# A nanobody against a Patescibacteria thiamine pyrophosphate enzyme domain

The target is a thiamine pyrophosphate enzyme TPP-binding domain-containing protein from the Patescibacteria group.

Target sequence: MTIDNIRSQIAPTWCPGCYDFIMYLGIENALKALDIPKEKVVIVYDIGCIGNMADFFKTYAVHSLHGRSIPTAIGIKLANPELTVIVVGGDGGIYGEGTGHFIAWARSSVDISVFVSNNNLYSLTTGQTSPTTPKGSKTKSTPLGTPNEPIDPVPLAKAVNPEIDAVSVDGHNPIEVIAAFKKAILHPGFSLVDCRQICVTFGKQLDS

Starting nanobody, numbered sequentially along the chain: EVQLVESGGGLVQAGGSLRLSCVASGISISKSLNAWYRQPPGNERDWVATIVGRGTFLADSVKGRFTVSRDNAKNTLYLQMNSLEPEDTATYYCWDHKADIWGQGTLVTVSS

Structure prediction before any mutation:
């Protein structure tokens, strides 16, 4: 068996043990299991550690402005409905910088799949508090503890679209991630897979 | 032929320890993503542990009691299980992402 028909020649460059590897492998396995050729796939990457994945696949790739990956993906899908369009981003990009776009387009029936690396931090910029950081967490940007309750993205998505395919999964469980990605790609509308994970580099800020 | 073979299961009293092994052949587990799952009698498979690179992560139910590791020179994945409880009774499986394969499983029975 070969599972590297969509991999680029560039080996992934994330931190050793980074759970973004699980999402990378999850996308590869889902596309292979669904027999979707790389020429029919566009992945739109938001800014963040997960966005480095754009270098590691041979699929069509668009690296969007921070927080603008969803509207970019919507435009691509509307222009060519035969494409499989996937959004990949961190919790900071999707739920922070792109909050308005996430809410506005989660209401829609446009067939894109949004996969979020949710490690509760803006990790690419050295571990600042994000909209999903647990209340009281001491991070670089909130040294006395974040004062706010985190956004819970799945109930929020369901509040604006009760029939949305939106799920939160343990991003450390590879089979759960693969299954959720396959379901999202097969769903004929907007899908959200929120992959809960720990950043191996900055996640210790959240251990307390 | 690519295979994963689990071993080390058996009957153990509550509070005891076991170490499970998963020997890979036909594929290198070096730089792979590997996981342990378990299937309690009459239930679905549950995730137990993941190892990727040097990173390890345990399910909440086993955190502090179990440790996952691997020996790349022996091409073997390990699950060290301490302070075993009757709820840990299950068939334990290893999984390799590269080959998308499972081992045959090894039964662990924890008696009270």
């Amino acid at each position: 068996m070969t599972i590297d028909n969509i991999r680029s020649q560039i080996a992934p460059t994330w931190c050793p043990g980074c759970y973004d590897f699980i999402m990378y492998l999850g996308i590869e396995n889902a596309l292979k299991a669904l027999d979707i050729p790389k020429e029919k796939v566009v992945i739109v990457y938001d800014i963040g550690c997960i966005g480095n994945m754009a270098d590691f696949f041979k699929t069509y790739a668009v690296h969007s402005l921070h927080g603008r990956s969803i509207p970019t993906a919507i435009g691509i899908k509307l222009a060519n409905p035969e494409l499989t369009v996937i959004v990949v981003g961190g919790d900071g990009g999707i739920y922070g910088e792109g909050t308005g776009h996430f809410i506005a387009w989660a209401r829609s029936s446009v067939d894109i799949s949004v996969f979020v690396s949710n490690n509760n931090l803006y990790s690419l910029t050295t571990g600042q508090t994000s909209p999903t950081t647990p209340k009281g967490s001491k991070t670089k940007s909130t040294p006395l503890g974040t004062p706010n309750e985190p956004i819970d993205p799945v109930p929020l998505a369901k509040a604006v679209n009760p029939e949305i395919d939106a799920v939160s999964v343990d991003g450390h469980n590879p089979i759960e991630v693969i299954a959720a990605f396959k379901k999202a790609i097969l769903h004929p509308g907007f899908s959200l897979v929120d992959c809960r994970q720990i950043c191996v580099t900055f996640g210790k800020q959240l251990d307390s | 032929e690519v295979q994963l073979v689990e071993s080390g299961g058996g009957l153990v009293q509550a509070g005891g320890s076991l170490r499970l092994s998963c020997v890979a052949s036909g594929i290198s587990i070096s730089k792979s993503l590997n996981a342990w799952y378990r299937q309690p009698p009459g239930n679905e498979r549950d995730w137990v542990a993941t190892i990727v690179g040097r990173g390890t992560f345990l399910a909440d139910s086993v955190k502090g009691r179990f440790t996952v590791s691997r020996d790349n020179a022996k091409n073997t994945l390990y699950l060290q299980m301490n302070s075993l409880e009757p709820e840990d009774t299950a068939t334990y499986y290893c999984w390799d992402h590269k080959a998308d394969i499972w081992g045959q499983g090894t039964l662990v029975t924890v008696s009270s």

Every structure and every statement about binding here comes from prediction, not measurement.

## CDR2 at positions 50 and 52

p.Thr50Val + p.Val52Ile in the binder is expected to lower affinity sharply against the starting design, which remains the reference. There, Thr50 hydrogen-bonds to the backbone of target His172, and Val52 grazes target Phe21. The variant has no reliable pose. Valine has threonine's shape without its hydroxyl, so losing that bond is a plausible cause, though Ile52 may contribute.

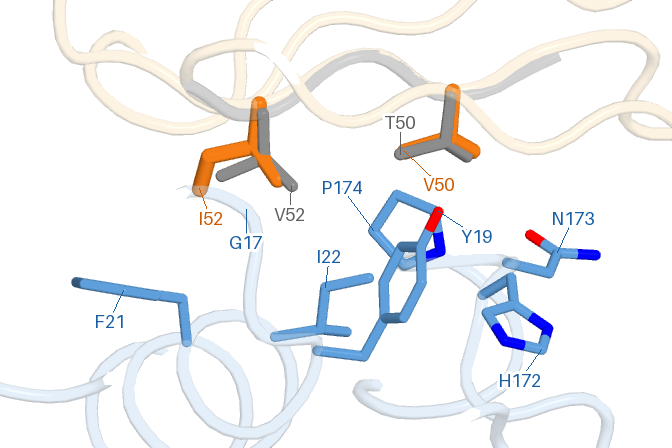
p.Thr50Val + p.Val52Ile laid onto the reference pose near target Phe21 and His172, with old side chains gray, new ones orange and target residues blue. Throughout, dashed lines are the polar contacts of just the one model drawn; the text counts only contacts that most of the models share.

## CDR1 and CDR3

The p.Lys31Asn + p.His97Ser substitutions enhance predicted affinity, and this variant becomes the reference. Lys31 has no stable contact, whereas Asn31 brushes target Arg7. In CDR3, His97 packs against target Leu25, while the smaller Ser97 lightly touches Ile3, Leu25 and Asn29. Removing a positive charge near an arginine may help, but such faint contacts do not explain the gain well.

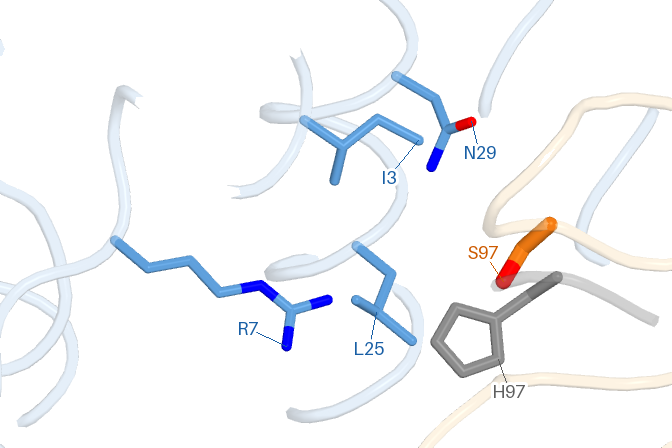
p.His97Ser with target Ile3, Arg7, Leu25 and Asn29.

p.Asn31Leu + p.Ala35Leu may render the binder far less potent than the reference, and the model cannot place it with confidence. In the reference, these CDR1 residues only skim target Arg7 and Pro174, respectively. A leucine at 35 may be too bulky beside the proline.

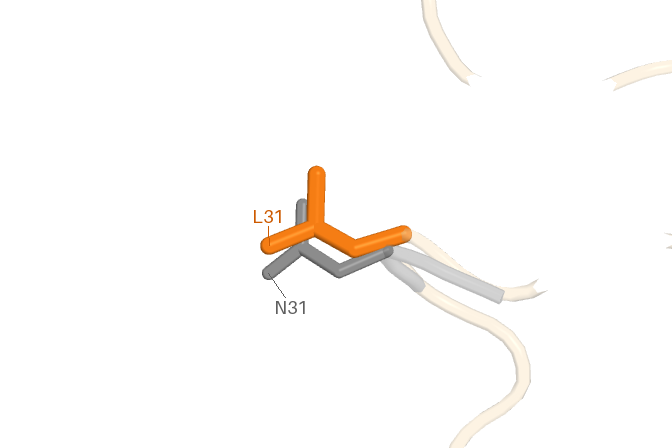
p.Asn31Leu laid onto the reference pose, with no target residue close enough to draw.

As a result of p.Asn31Tyr + p.Ala99Trp, predicted affinity decreases. Asn31 and Ala99 lightly touch target Arg7 and Ile3, but neither aromatic replacement finds a lasting contact. Their extra surface apparently goes unused, and both mutations are dropped.

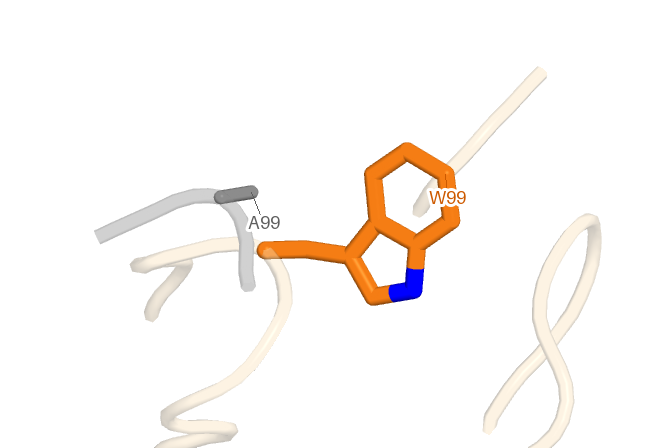
p.Ala99Trp, with no target residue close enough to draw.

## CDR2 and the target's Gly17–Leu25 stretch

p.Thr50Ser + p.Arg54Tyr is expected to lower affinity greatly. Thr50 bonds to the backbone of target His172 and packs against Pro174, while Ser50 only grazes them. Unlike Arg54, Tyr54 engages the target, packing against Phe21 and forming a backbone-to-backbone hydrogen bond with Gly17, but the pose shifts. Serine keeps the hydroxyl, so taken with the valine variant, this suggests that position 50 needs both hydroxyl and methyl. Neither variant tests that alone.

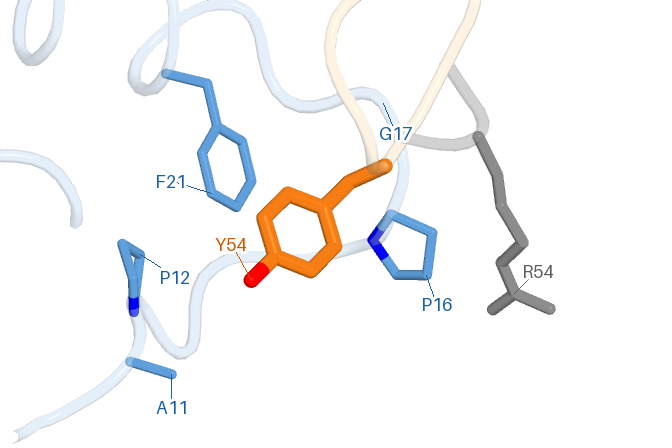
p.Arg54Tyr with target Pro12, Pro16, Gly17 and Phe21.

The p.Leu33Arg + p.Phe57Glu substitutions strongly reduce predicted affinity and leave no dependable pose. In the reference, Leu33 rests on target Ile22 and Leu25, and Phe57 on Tyr19 and Ile22. Burying charges against this hydrophobic surface is probably costly, because it offers little to replace the water they shed.

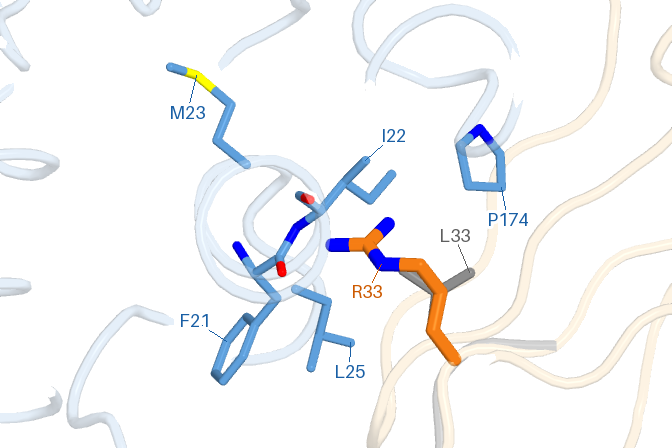
p.Leu33Arg laid onto the reference pose near target Ile22, Leu25 and Pro174.

## Position 97 with CDR1 and CDR2

p.Ala35Leu + p.Ser97Gly may make the binder much less potent, again without a credible pose. Ala35 sits just in reach of target Pro174, and Ser97 of Ile3, Leu25 and Asn29. Both Leu35 variants lose their pose, which fits crowding there, although glycine could also loosen CDR3.

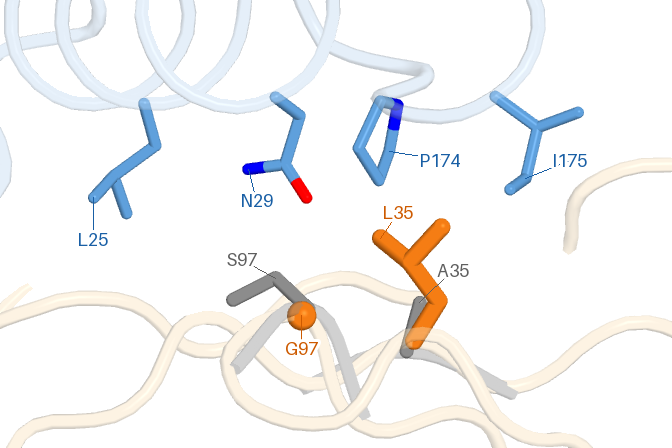
p.Ala35Leu + p.Ser97Gly laid onto the reference pose near target Leu25, Asn29, Pro174 and Ile175.

With p.Gly55Ile + p.Ser97Ile, predicted affinity decreases steeply, and the binder's placement is uncertain. Gly55 skims target Gly17, and Ser97 lies near Leu25 and Asn29. Branched, nonpolar isoleucine may fit poorly at either site, but the light contacts it replaces do not show which. The reference is unchanged.

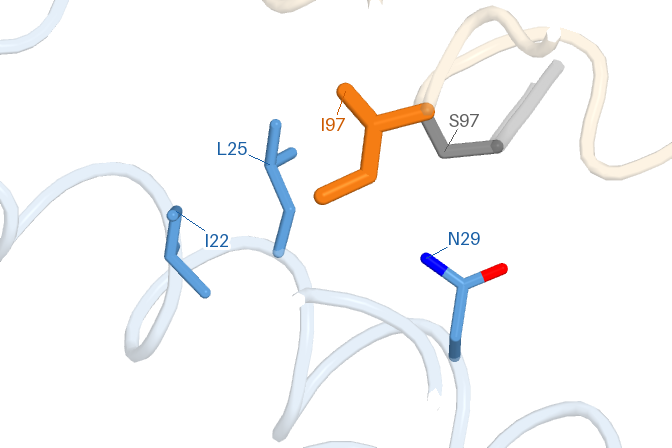
p.Ser97Ile with target Ile22, Leu25 and Asn29.

## Positions 55, 57 and 35

p.Gly55Asn + p.Phe57His is expected to raise affinity greatly, and this variant becomes the reference. Where Gly55 only brushes target Gly17, Asn55 hydrogen-bonds to the backbone of Pro16 and Gly17 and packs against Val200. His57 trades phenylalanine's packing on target Tyr19 and Ile22 for a hydrogen bond to His172 and packing on His172 and Ile198.

Elsewhere, binder Trp47 gains contact with target Asp170, binder Val52 packs against Ile22, and the backbone of binder Thr56 bonds to Tyr19. Neutral polar side chains seem to suit the exposed hydrogen-bonding groups of these target loops, though the two mutations share the credit.

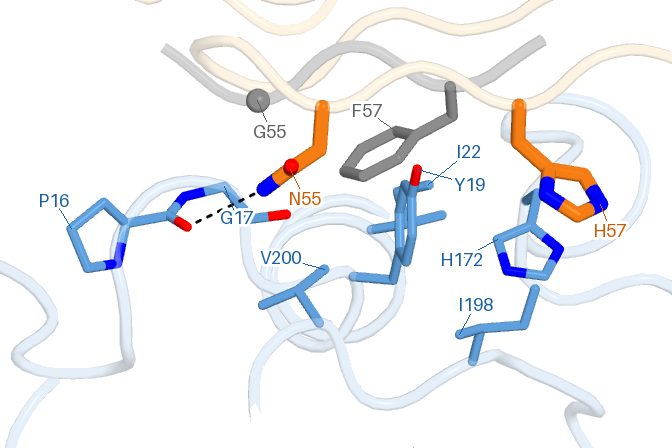
p.Gly55Asn + p.Phe57His with target Pro16, Gly17, Tyr19, His172, Ile198 and Val200.

The p.Ala35Phe + p.Asn55Ser substitutions reduce predicted affinity severely. The shorter Ser55 loses asparagine's hydrogen bonds and merely grazes target Gly17, Tyr19 and Val200. Phe35 packs against target Pro174, as Ala35 does, but binder Leu33 loses that contact. Framework Tyr37 also loses its hydrogen bonds to target Asn173 and the Ile175 backbone, suggesting that the ring wedges this region apart.

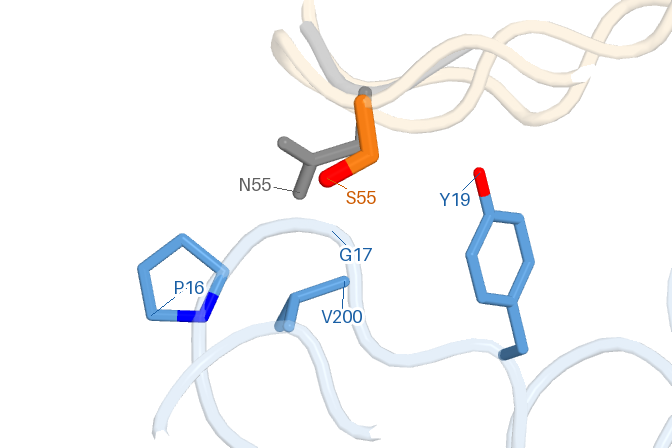
p.Asn55Ser with target Pro16, Gly17, Tyr19 and Val200.

p.Ala35Phe + p.Asn55Tyr may likewise leave the binder far less potent than the reference. Tyr55 gives up the backbone bonds and packs against target Ile198, while Phe35 reaches Ile22 as well as Pro174. The pose shifts, and binder Asn31, Leu33 and Trp47 gain contacts with target Gly17, Tyr19 and Pro174, respectively. Yet Tyr37's bonds and Leu33's packing on Pro174 vanish again, pointing to the shared Phe35.

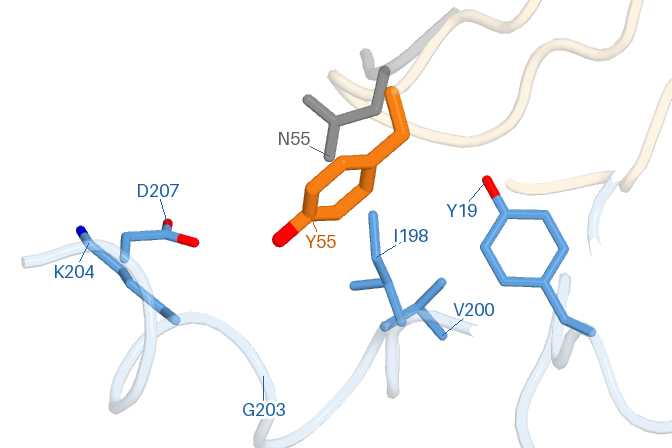
p.Asn55Tyr with target Tyr19, Ile198 and Val200, the old binder laid onto the new pose.

As a result of p.Asn55Leu + p.His57Asn, predicted affinity falls sharply, and no trustworthy pose emerges. Leucine is about the size of asparagine, but its side chain cannot bond to the backbone of target Pro16 and Gly17. Asn57 stays polar but lacks the ring that packs against target His172 and Ile198. Either loss could matter.

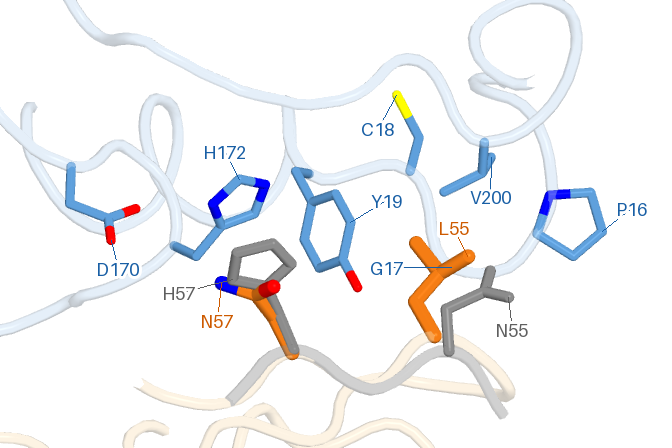
p.Asn55Leu + p.His57Asn laid onto the reference pose near target Pro16, Gly17, His172 and Val200.

p.Ala35Pro + p.Asn55Tyr is expected to lower affinity by a wide margin. Pro35 keeps the packing on target Pro174 and Tyr55 that on Val200, but asparagine's hydrogen bonds are gone, as is binder Trp47's contact with target Asp170. Packing alone seems a poor substitute at 55, although proline may also strain the strand at 35. The reference keeps Ala35, Asn55 and His57.

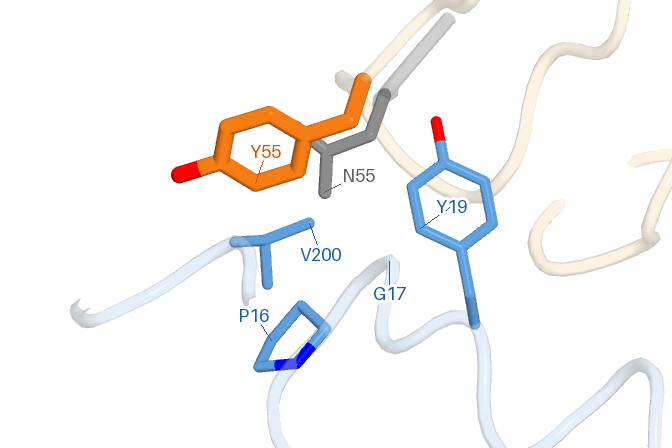
p.Asn55Tyr with target Pro16, Gly17, Tyr19 and Val200.

## CDR1 and position 53

The p.Leu33Met + p.Gly53Trp substitutions enhance predicted affinity, giving a new reference. Flexible Met33 keeps leucine's packing on target Ile22 and Pro174 and adds Leu25. Gly53 only skims target Gly17, whereas Trp53 lies against Pro12, Phe21, Tyr24 and Leu25.

The pose shifts: the backbone of binder Asn31 bonds to target Arg7, and binder Thr50 gains packing on Ile22. Binder Val52 moves from target Gly17 and Tyr19 to Leu25, and Trp47 leaves Asp170. Burying more hydrophobic surface probably explains the gain, but neither mutation is tested alone.

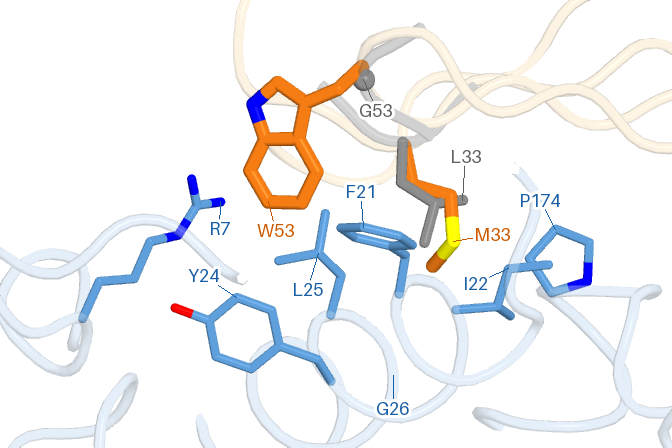
p.Leu33Met + p.Gly53Trp with target Phe21, Ile22, Tyr24, Leu25 and Pro174, the old binder laid onto the new pose.

p.Asn31Trp + p.Ala35Pro may render the binder much less potent than the reference. Trp31 makes no stable contact, and the backbone bond to target Arg7 is lost. Pro35 still packs against target Pro174, but the pose moves. Binder Thr50 loses its packing on target Ile22 and Pro174, Val52 slips from Leu25 back to Gly17 and Tyr19, and Trp53 picks up Pro16. Either mutation could drive this rearrangement, and neither is kept.

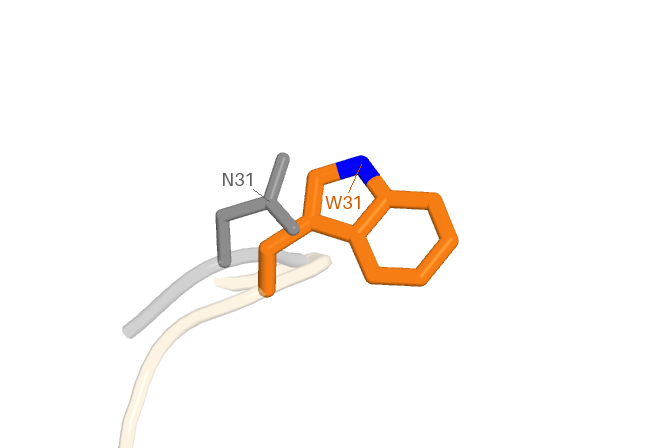
p.Asn31Trp with the old binder laid onto the new pose and no target residue close enough to draw.

## The whole interface

The best design carries p.Lys31Asn + p.Leu33Met + p.Gly53Trp + p.Gly55Asn + p.Phe57His + p.His97Ser. It has a confidently modelled interface and is predicted to bind far better than the start.

Final sequence: EVQLVESGGGLVQAGGSLRLSCVASGISISNSMNAWYRQPPGNERDWVATIVWRNTHLADSVKGRFTVSRDNAKNTLYLQMNSLEPEDTATYYCWDSKADIWGQGTLVTVSS

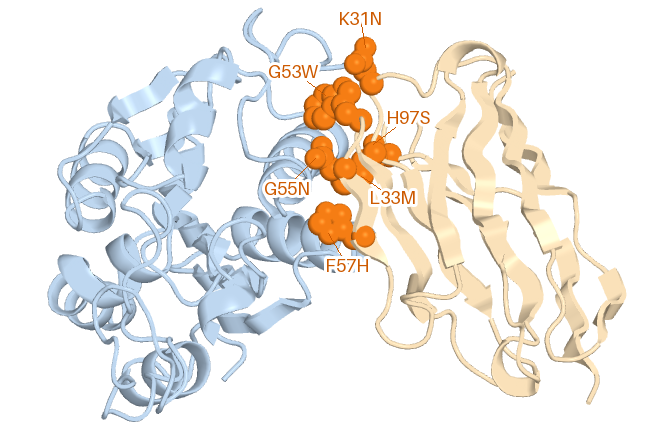
The final complex, with the target pale blue, the binder pale orange and side chains that differ from the start as orange spheres.

The predictions favor hydrophobic cover for the target's Phe21–Leu25 helix face, supplied by binder Met33, Val52 and Trp53. Binder Tyr37, Trp47, Trp95 and Trp102, never mutated here, spread aromatic side chains over target His172–Ile178, with Tyr37 also bonding to Asn173 and the Ile175 backbone.

At the target's loops, they favor neutral polar groups: binder Thr50 bonds to the His172 backbone, and Asn55 to the Gly17 backbone. His57 ends up packing against target Tyr19, Ile22 and His172 without its earlier hydrogen bond, so a ring may be what matters there. Modest polar side chains appear to suit binder positions 31 and 97.

Because mutations come in pairs, the warnings are inferences. The predictions disfavor charges at binder positions 33 and 57, large hydrophobic residues at 31, bulk or proline in place of Ala35, and replacing Thr50 or Asn55.